# Side-chain swaps in a minibinder against a DUF7344 protein

The target was a DUF7344 domain-containing protein from Haloarculaceae.

Target sequence: MQITMTKTQHTANEGSTDSDLSVTTIFELLTSERRRRALQYLTQAVGAVPISDLADQLTLWEGEHTREQYERVCTSLFHVHLPKMADAGVVQYDPACETVHPQEAIEQITPYLELAGLSDR

Starting binder: MSLAAIKAKLAEVEKYNELFKDDEDFKEAIRFFKELLERYQYPNNSERSKEMIEELWEMIYKFLMEKIENQ

In silico complex, binder last:
């Protein structure tokens, strides 16, 4: 596992989780169905979430519960979805523990998730 | 904006479905657009819910058009 930032000029904000997400940022987080379902799972979680638990639930929601599908979900989470969520400040990814920590800003996504019809597939 | 205008925008971008058949982001954005269209037509939507859907539609449409223009 590695988290590589190609161009880094940003600093982590300490002691503050209150940041407003723009509609553009919210839209970008919502463009992928897998990412929307991941966000849905994470908004309901209490505390840190193992990436394996997230991947397992996504695999079940996608209707095919095979090791091959699970591995594809894990790969996309690690390389695509978690980095985007972290860049937006809605999660923190802990690669040492392989866990995801929802941040307070994720609550701003919830109304949009409800509108996206996530009760379906 | 009017429902007819939104449906026209969807029809416009759907002309490109075959061109982008291997682009999962394009296909997912079309799917998202359609899900919001269905949701928008629910009889008891609040004004806030409609505004939020319209904002998302604008962003989805912009995203799709940027892909089409960059092909």
């Amino acid at each position: 596992m590695q988290i590589t930032m190609t161009k880094t000029q940003h600093t982590a904000n300490e002691g503050s989780t209150d940041s407003d997400l723009s509609v553009t940022t919210i839209f970008e987080l919502l463009t992928s169905e897998r990412r929307r379902r991941a966000l849905q799972y994470l908004t309901q979680a209490v505390g840190a979430v193992p990436i394996s638990d997230l991947a397992d639930q996504l695999t079940l929601w996608e209707g095919e519960h095979t090791r091959e599908q699970y591995e594809r979900v894990c790969t996309s989470l690690f390389h695509v979805h978690l980095p985007k969520m972290a860049d937006a400040g809605v999660v923190q990814y802990d690669p040492a523990c392989e866990t995801v920590h929802p941040q307070e800003a994720i609550e701003q996504i919830t109304p949009y998730l409800e509108l996206a019809g996530l009760s379906d597939r | 904006m009017s429902l007819a205008a939104i449906k026209a925008k969807l029809a416009e971008v759907e002309k490109y479905n075959e061109l982008f058949k291997d682009d999962e982001d394009f296909k997912e954005a079309i799917r998202f657009f359609k899900e919001l269209l269905e949701r928008y037509q629910y009889p008891n939507n609040s004004e806030r819910s409609k505004e939020m859907i319209e904002e998302l539609w604008e962003m989805i449409y912009k995203f799709l058009m940027e892909k089409i223009e960059n092909q």

All structures and binding changes described here were computed for each variant, not measured.

## Round 1: R31A

For the R31A variant, predicted binding to the target stayed about the same. Arg31, on the binder's second helix, had formed a salt bridge with the target's Glu33, whereas alanine made no lasting contact. The ion pair apparently contributed little, and the starting design remained the running best.

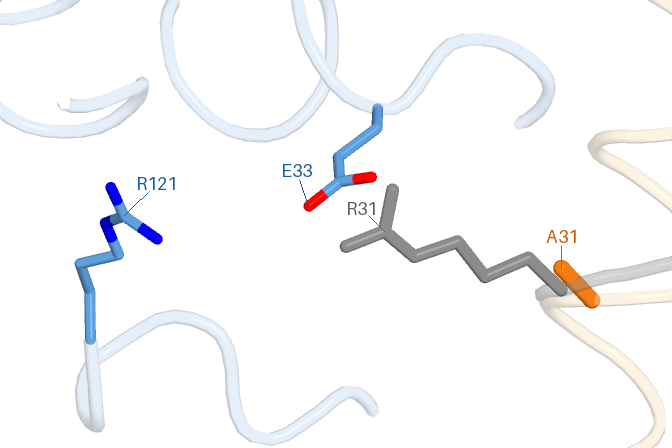
R31A with the old side chain in gray, the new one in orange, and the target's Glu33 and Arg121 in blue. Each close-up shows one of several predicted models, with close polar atoms joined by dashes; the text goes by what most predictions agree on, which may be fewer bonds.

## Round 2: S49Q

In this binder, S49Q boosted predicted binding. Ser49, on the third helix, had only grazed the target's Leu115, while glutamine packed against it. The longer side chain probably supplied the reach to cover more of that leucine, and the swap was carried forward.

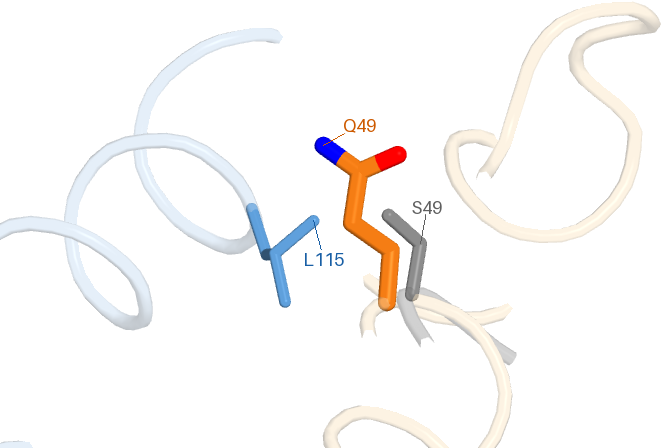
S49Q beside the target's Leu115.

## Round 3: M59F

Once M59F was introduced, the modelled interaction weakened. Met59, on the binder's third helix, had rested on the target's Thr24 and Phe27; phenylalanine kept both and added Val23. A rigid ring may have fitted less comfortably than flexible methionine despite the added contact, and the swap was dropped.

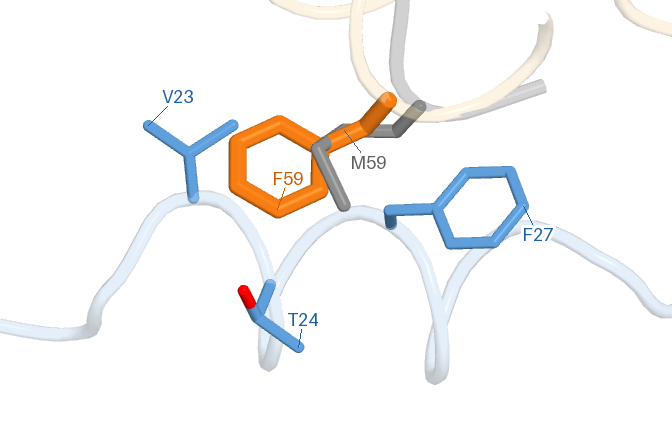
M59F with the target's Val23, Thr24 and Phe27.

## Round 4: E35N+M59A

Next came E35N+M59A, and the result was predicted to bind more tightly than the running best. Glu35, on the binder's second helix, had formed a salt bridge with the target's Arg36 but also sat near its like-charged Glu33. Neutral asparagine gave up both attraction and repulsion, and just brushed the target's Leu118.

On the third helix, Ala59 kept methionine's contact with the target's Phe27 and let go of Thr24, while the binder's Glu28 gained packing on the target's Thr31. Relief of either charge repulsion or crowding could have helped, but neither swap was tested alone. Both were kept.

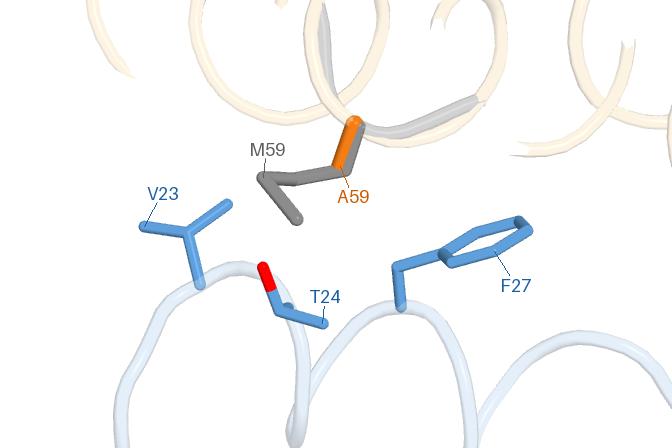
M59A near the target's Val23, Thr24 and Phe27, with the old binder laid onto the new pose.

## Round 5: E55K

E55K rendered the binder far less potent in the prediction. Glu55, on the third helix, had packed against the target's Val23 and hydrogen-bonded to its Tyr112. Lysine preserved the packing but lost the bond. Unlike a carboxylate, its charged amine cannot accept a hydrogen bond from tyrosine, which, perhaps with the charge reversal, would explain the loss. Glu55 stayed.

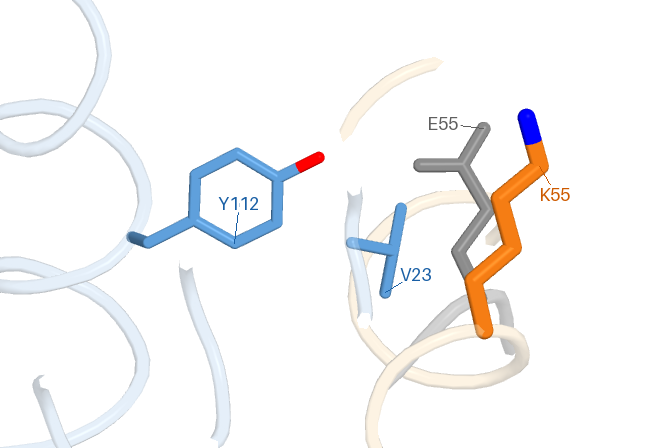
E55K with the target's Val23 and Tyr112.

## Round 6: R48W

For the R48W variant, computed binding deteriorated sharply. Arg48, on the binder's third helix, had made glancing contact with the target's Tyr112. Tryptophan settled on the target's Pro111 instead, and the binder's Glu28 came away from the target's Thr31. These changes did not readily explain so large a drop, and the swap was discarded.

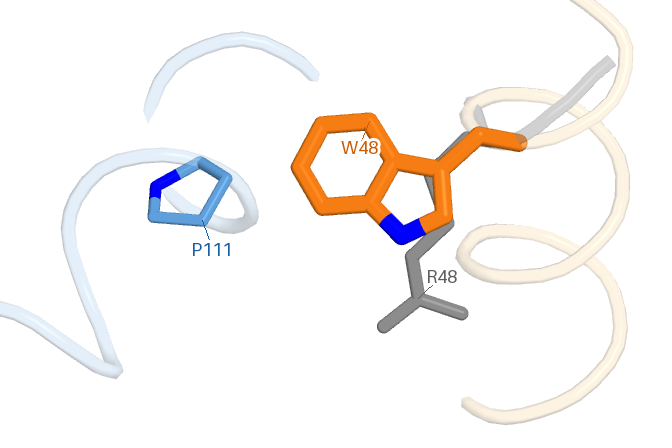
R48W beside the target's Pro111, with the old binder laid onto the new pose.

## Round 7: F63L

In this binder, F63L reduced predicted binding. Leucine at this third-helix position still met the target's Phe27, as phenylalanine had, but the binder's Ala59 lost touch with that ring. The larger aromatic side chain probably made the better partner and helped seat the helix, so Phe63 remained.

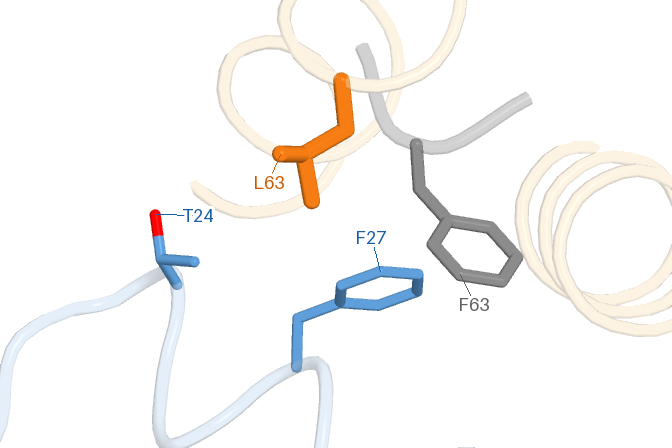
F63L with the target's Thr24 and Phe27.

## Round 8: I60A

With I60A in place, the modelled interaction strengthened. Both isoleucine and alanine, on the binder's third helix, lay against the target's Phe27, and the binder's Glu28 lost its packing on the target's Thr31. The contacts offered no clear reason for the gain, though a methyl group may have left the ring more room than a branched side chain did. This variant became the running best.

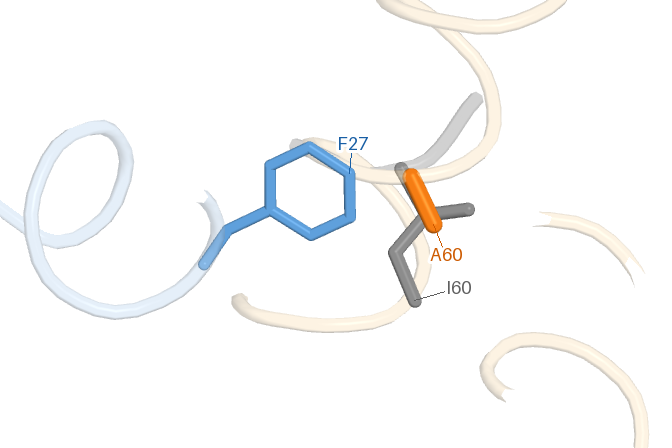
I60A against the target's Phe27.

## Round 9: N45L

The next swap, N45L, gave a binder expected to hold the target more tightly than the running best. Asn45, in a binder loop, had no persistent contact with the target, whereas leucine lightly touched the target's Leu115. Extra nonpolar cover may have helped, although so faint a contact was a thin explanation. Leu45 was carried forward.

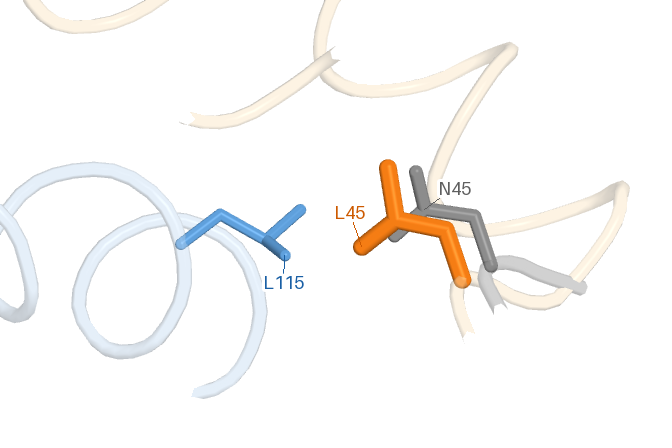
N45L near the target's Leu115.

## Round 10: F32W

F32W made the binder much weaker in predicted affinity. Phe32, on the second helix, had nestled among the target's Phe27, Leu30, Thr31 and Ala116. Tryptophan traded the target's Thr31 for its Arg36 and added a hydrogen bond to its Leu30 backbone. The indole was probably too bulky for a site that suited a phenyl ring, and Phe32 was retained.

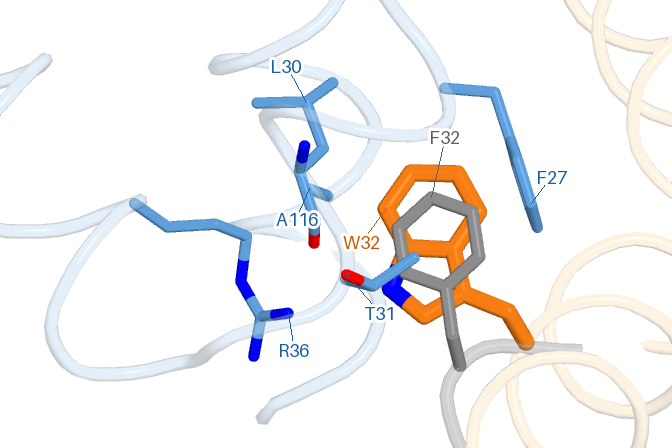
F32W among the target's Phe27, Leu30, Thr31, Arg36 and Ala116.

## Round 11: R39A

For the R39A variant, predicted binding improved. Arg39, on the binder's second helix, had only skimmed the target's Leu115 and Leu118, while alanine packed on Leu118. The binder's Glu28 also regained the target's Thr31, and its Glu38 met the target's Ser119. Removing a long, charged side chain beside these leucines plausibly let the helix settle closer. The swap was kept.

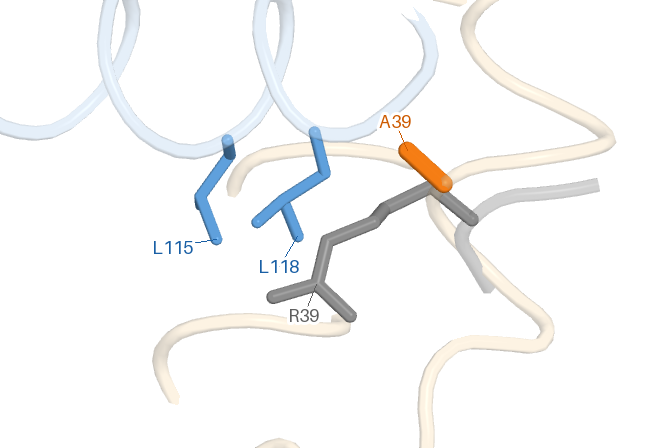
R39A with the target's Leu115 and Leu118.

## Round 12: A59E

In this binder, A59E did not appreciably alter computed binding. Where alanine on the third helix had touched only the target's Phe27, glutamate also reached its Val23 and Thr24 and hydrogen-bonded to the threonine. The cost of stripping water from a carboxylate may have cancelled those gains. A flexible chain thus seemed acceptable where a ring had fared poorly, but the running best kept Ala59.

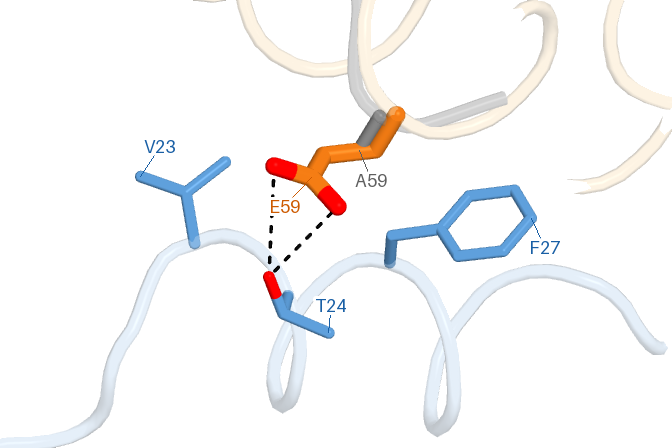
A59E with the target's Val23, Thr24 and Phe27.

## Round 13: E28Q

Once E28Q was introduced, the predicted interaction persisted essentially unaltered. Glutamine, on the binder's second helix, lay against the target's Thr31 and Ser32 just as glutamate had. The two are nearly the same shape, which suggested that the negative charge was dispensable. Glu28 stayed in the running best.

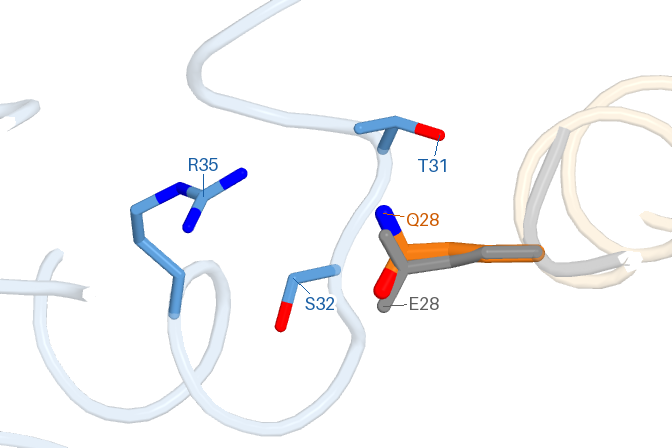
E28Q with the target's Thr31, Ser32 and Arg35.

## Round 14: A39V

A39V was evaluated next, and the result was modelled as about as tight a binder as the running best. Valine, on the second helix, extended alanine's contact with the target's Leu118 to Leu115 and Ser119. However, the target's Ser119 lost a backbone hydrogen bond with the binder's Asn35 and packing with the binder's Glu38. Gains and losses seemed to balance, and Ala39 remained.

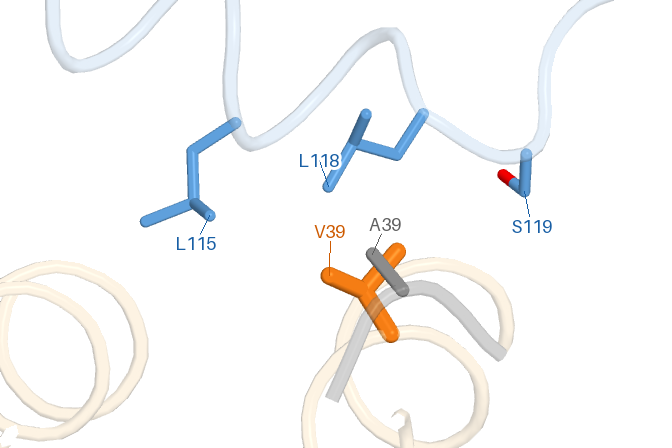
A39V with the target's Leu115, Leu118 and Ser119.

## Round 15: A60Y

A60Y left the binder with far weaker predicted binding. Tyrosine, on the third helix, kept alanine's contact with the target's Phe27, reached its Thr31 and hydrogen-bonded to its Leu30 backbone. Meanwhile the binder's Glu28 lost the target's Thr31 and Ser32, and the binder's Phe32 lost the target's Phe27.

The large ring appeared to disturb the seating of the neighboring helix, and new packing between the binder's Asn35 and the target's Ser119 did not compensate. The swap was dropped.

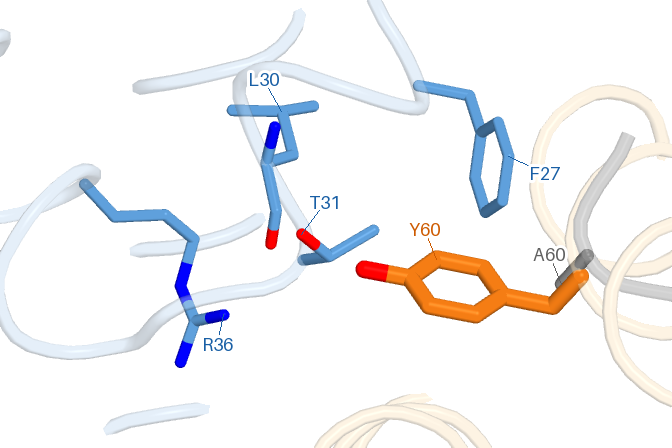
A60Y among the target's Phe27, Leu30, Thr31 and Arg36.

## Round 16: A60F

For the A60F variant, expected binding fell steeply. Phenylalanine, like alanine, lay on the target's Phe27, but the binder's Glu28 and Leu36 parted from the target's Thr31 and Ala116, respectively. Since the ring did poorly with or without a hydroxyl, and isoleucine had also trailed alanine, bulk was the likely problem at this third-helix position. Ala60 stayed.

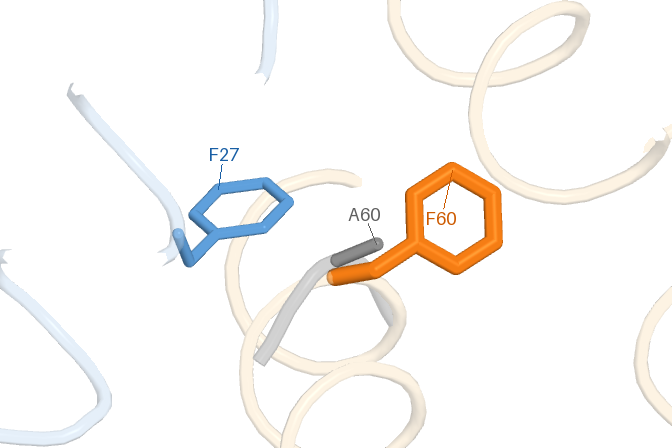
A60F against the target's Phe27.

## Round 17: E28R+A39L

In this binder, E28R+A39L greatly reduced predicted binding. On the second helix, Arg28 kept glutamate's contacts with the target's Thr31 and Ser32, and Leu39 added the target's Leu115 to alanine's contact with Leu118. Between them, the binder's Phe32 lost the target's Thr31, Arg36 and Ala116. Unseating that ring probably caused the drop, but either swap could have been responsible, and neither was kept.

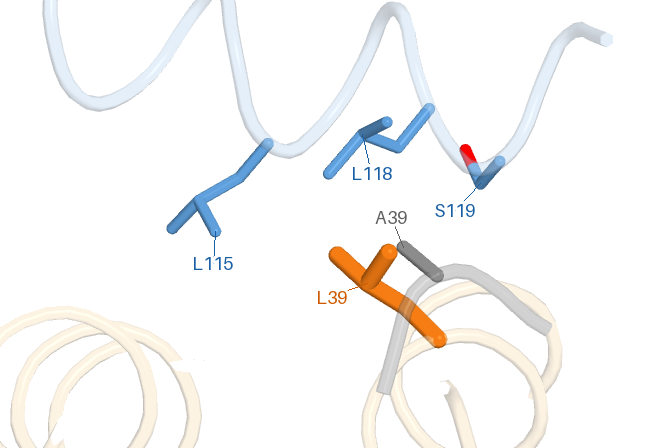
A39L with the target's Leu115, Leu118 and Ser119.

## The overall best: E35N+R39A+N45L+S49Q+M59A+I60A

The design from round 11 finished as the overall best. It had a confidently modelled interface and was predicted to bind far better than the start.

Final binder: MSLAAIKAKLAEVEKYNELFKDDEDFKEAIRFFKNLLEAYQYPNLSERQKEMIEELWEAAYKFLMEKIENQ

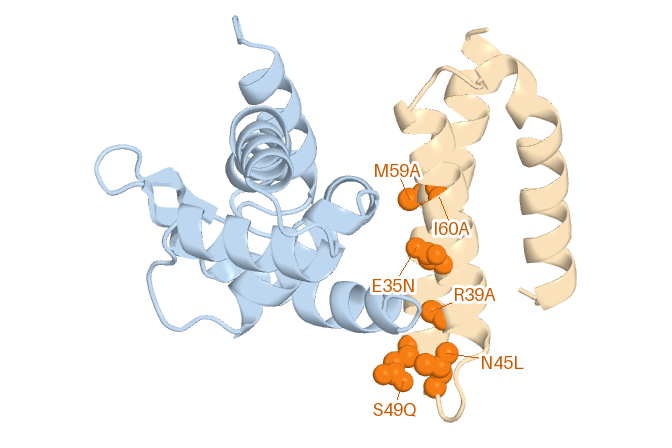
The whole final complex, with the target in pale blue, the binder in pale orange, and side chains that differ from the start as orange spheres.

## What this target wants from a binder

The predictions favored two helices fitted closely against a largely nonpolar surface. Around the target's Phe27, they preferred phenylalanine at binder positions 32 and 63, alanine at 60, and alanine or glutamate at 59. The binder's Glu55 supplied a seemingly important hydrogen bond to the target's Tyr112. The binder's Leu36, Met52, Ile53 and Leu56 added hydrophobic packing but were never varied.

Near the target's Leu115 and Leu118, the predictions favored glutamine at binder position 49, leucine at 45 and a small nonpolar residue at 39. Binder position 28 accepted glutamate or glutamine, while the binder's Asn35 was supported only together with Ala59.

The swaps to avoid in the binder were aromatic rings at 59 or 60, tryptophan at 32 or 48, lysine at 55, leucine at 63, and arginine at 28 combined with leucine at 39. Larger side chains often gained contacts of their own while their neighbors lost theirs, so the predictions appeared to favor a close fit of both helices over the reach of any one residue.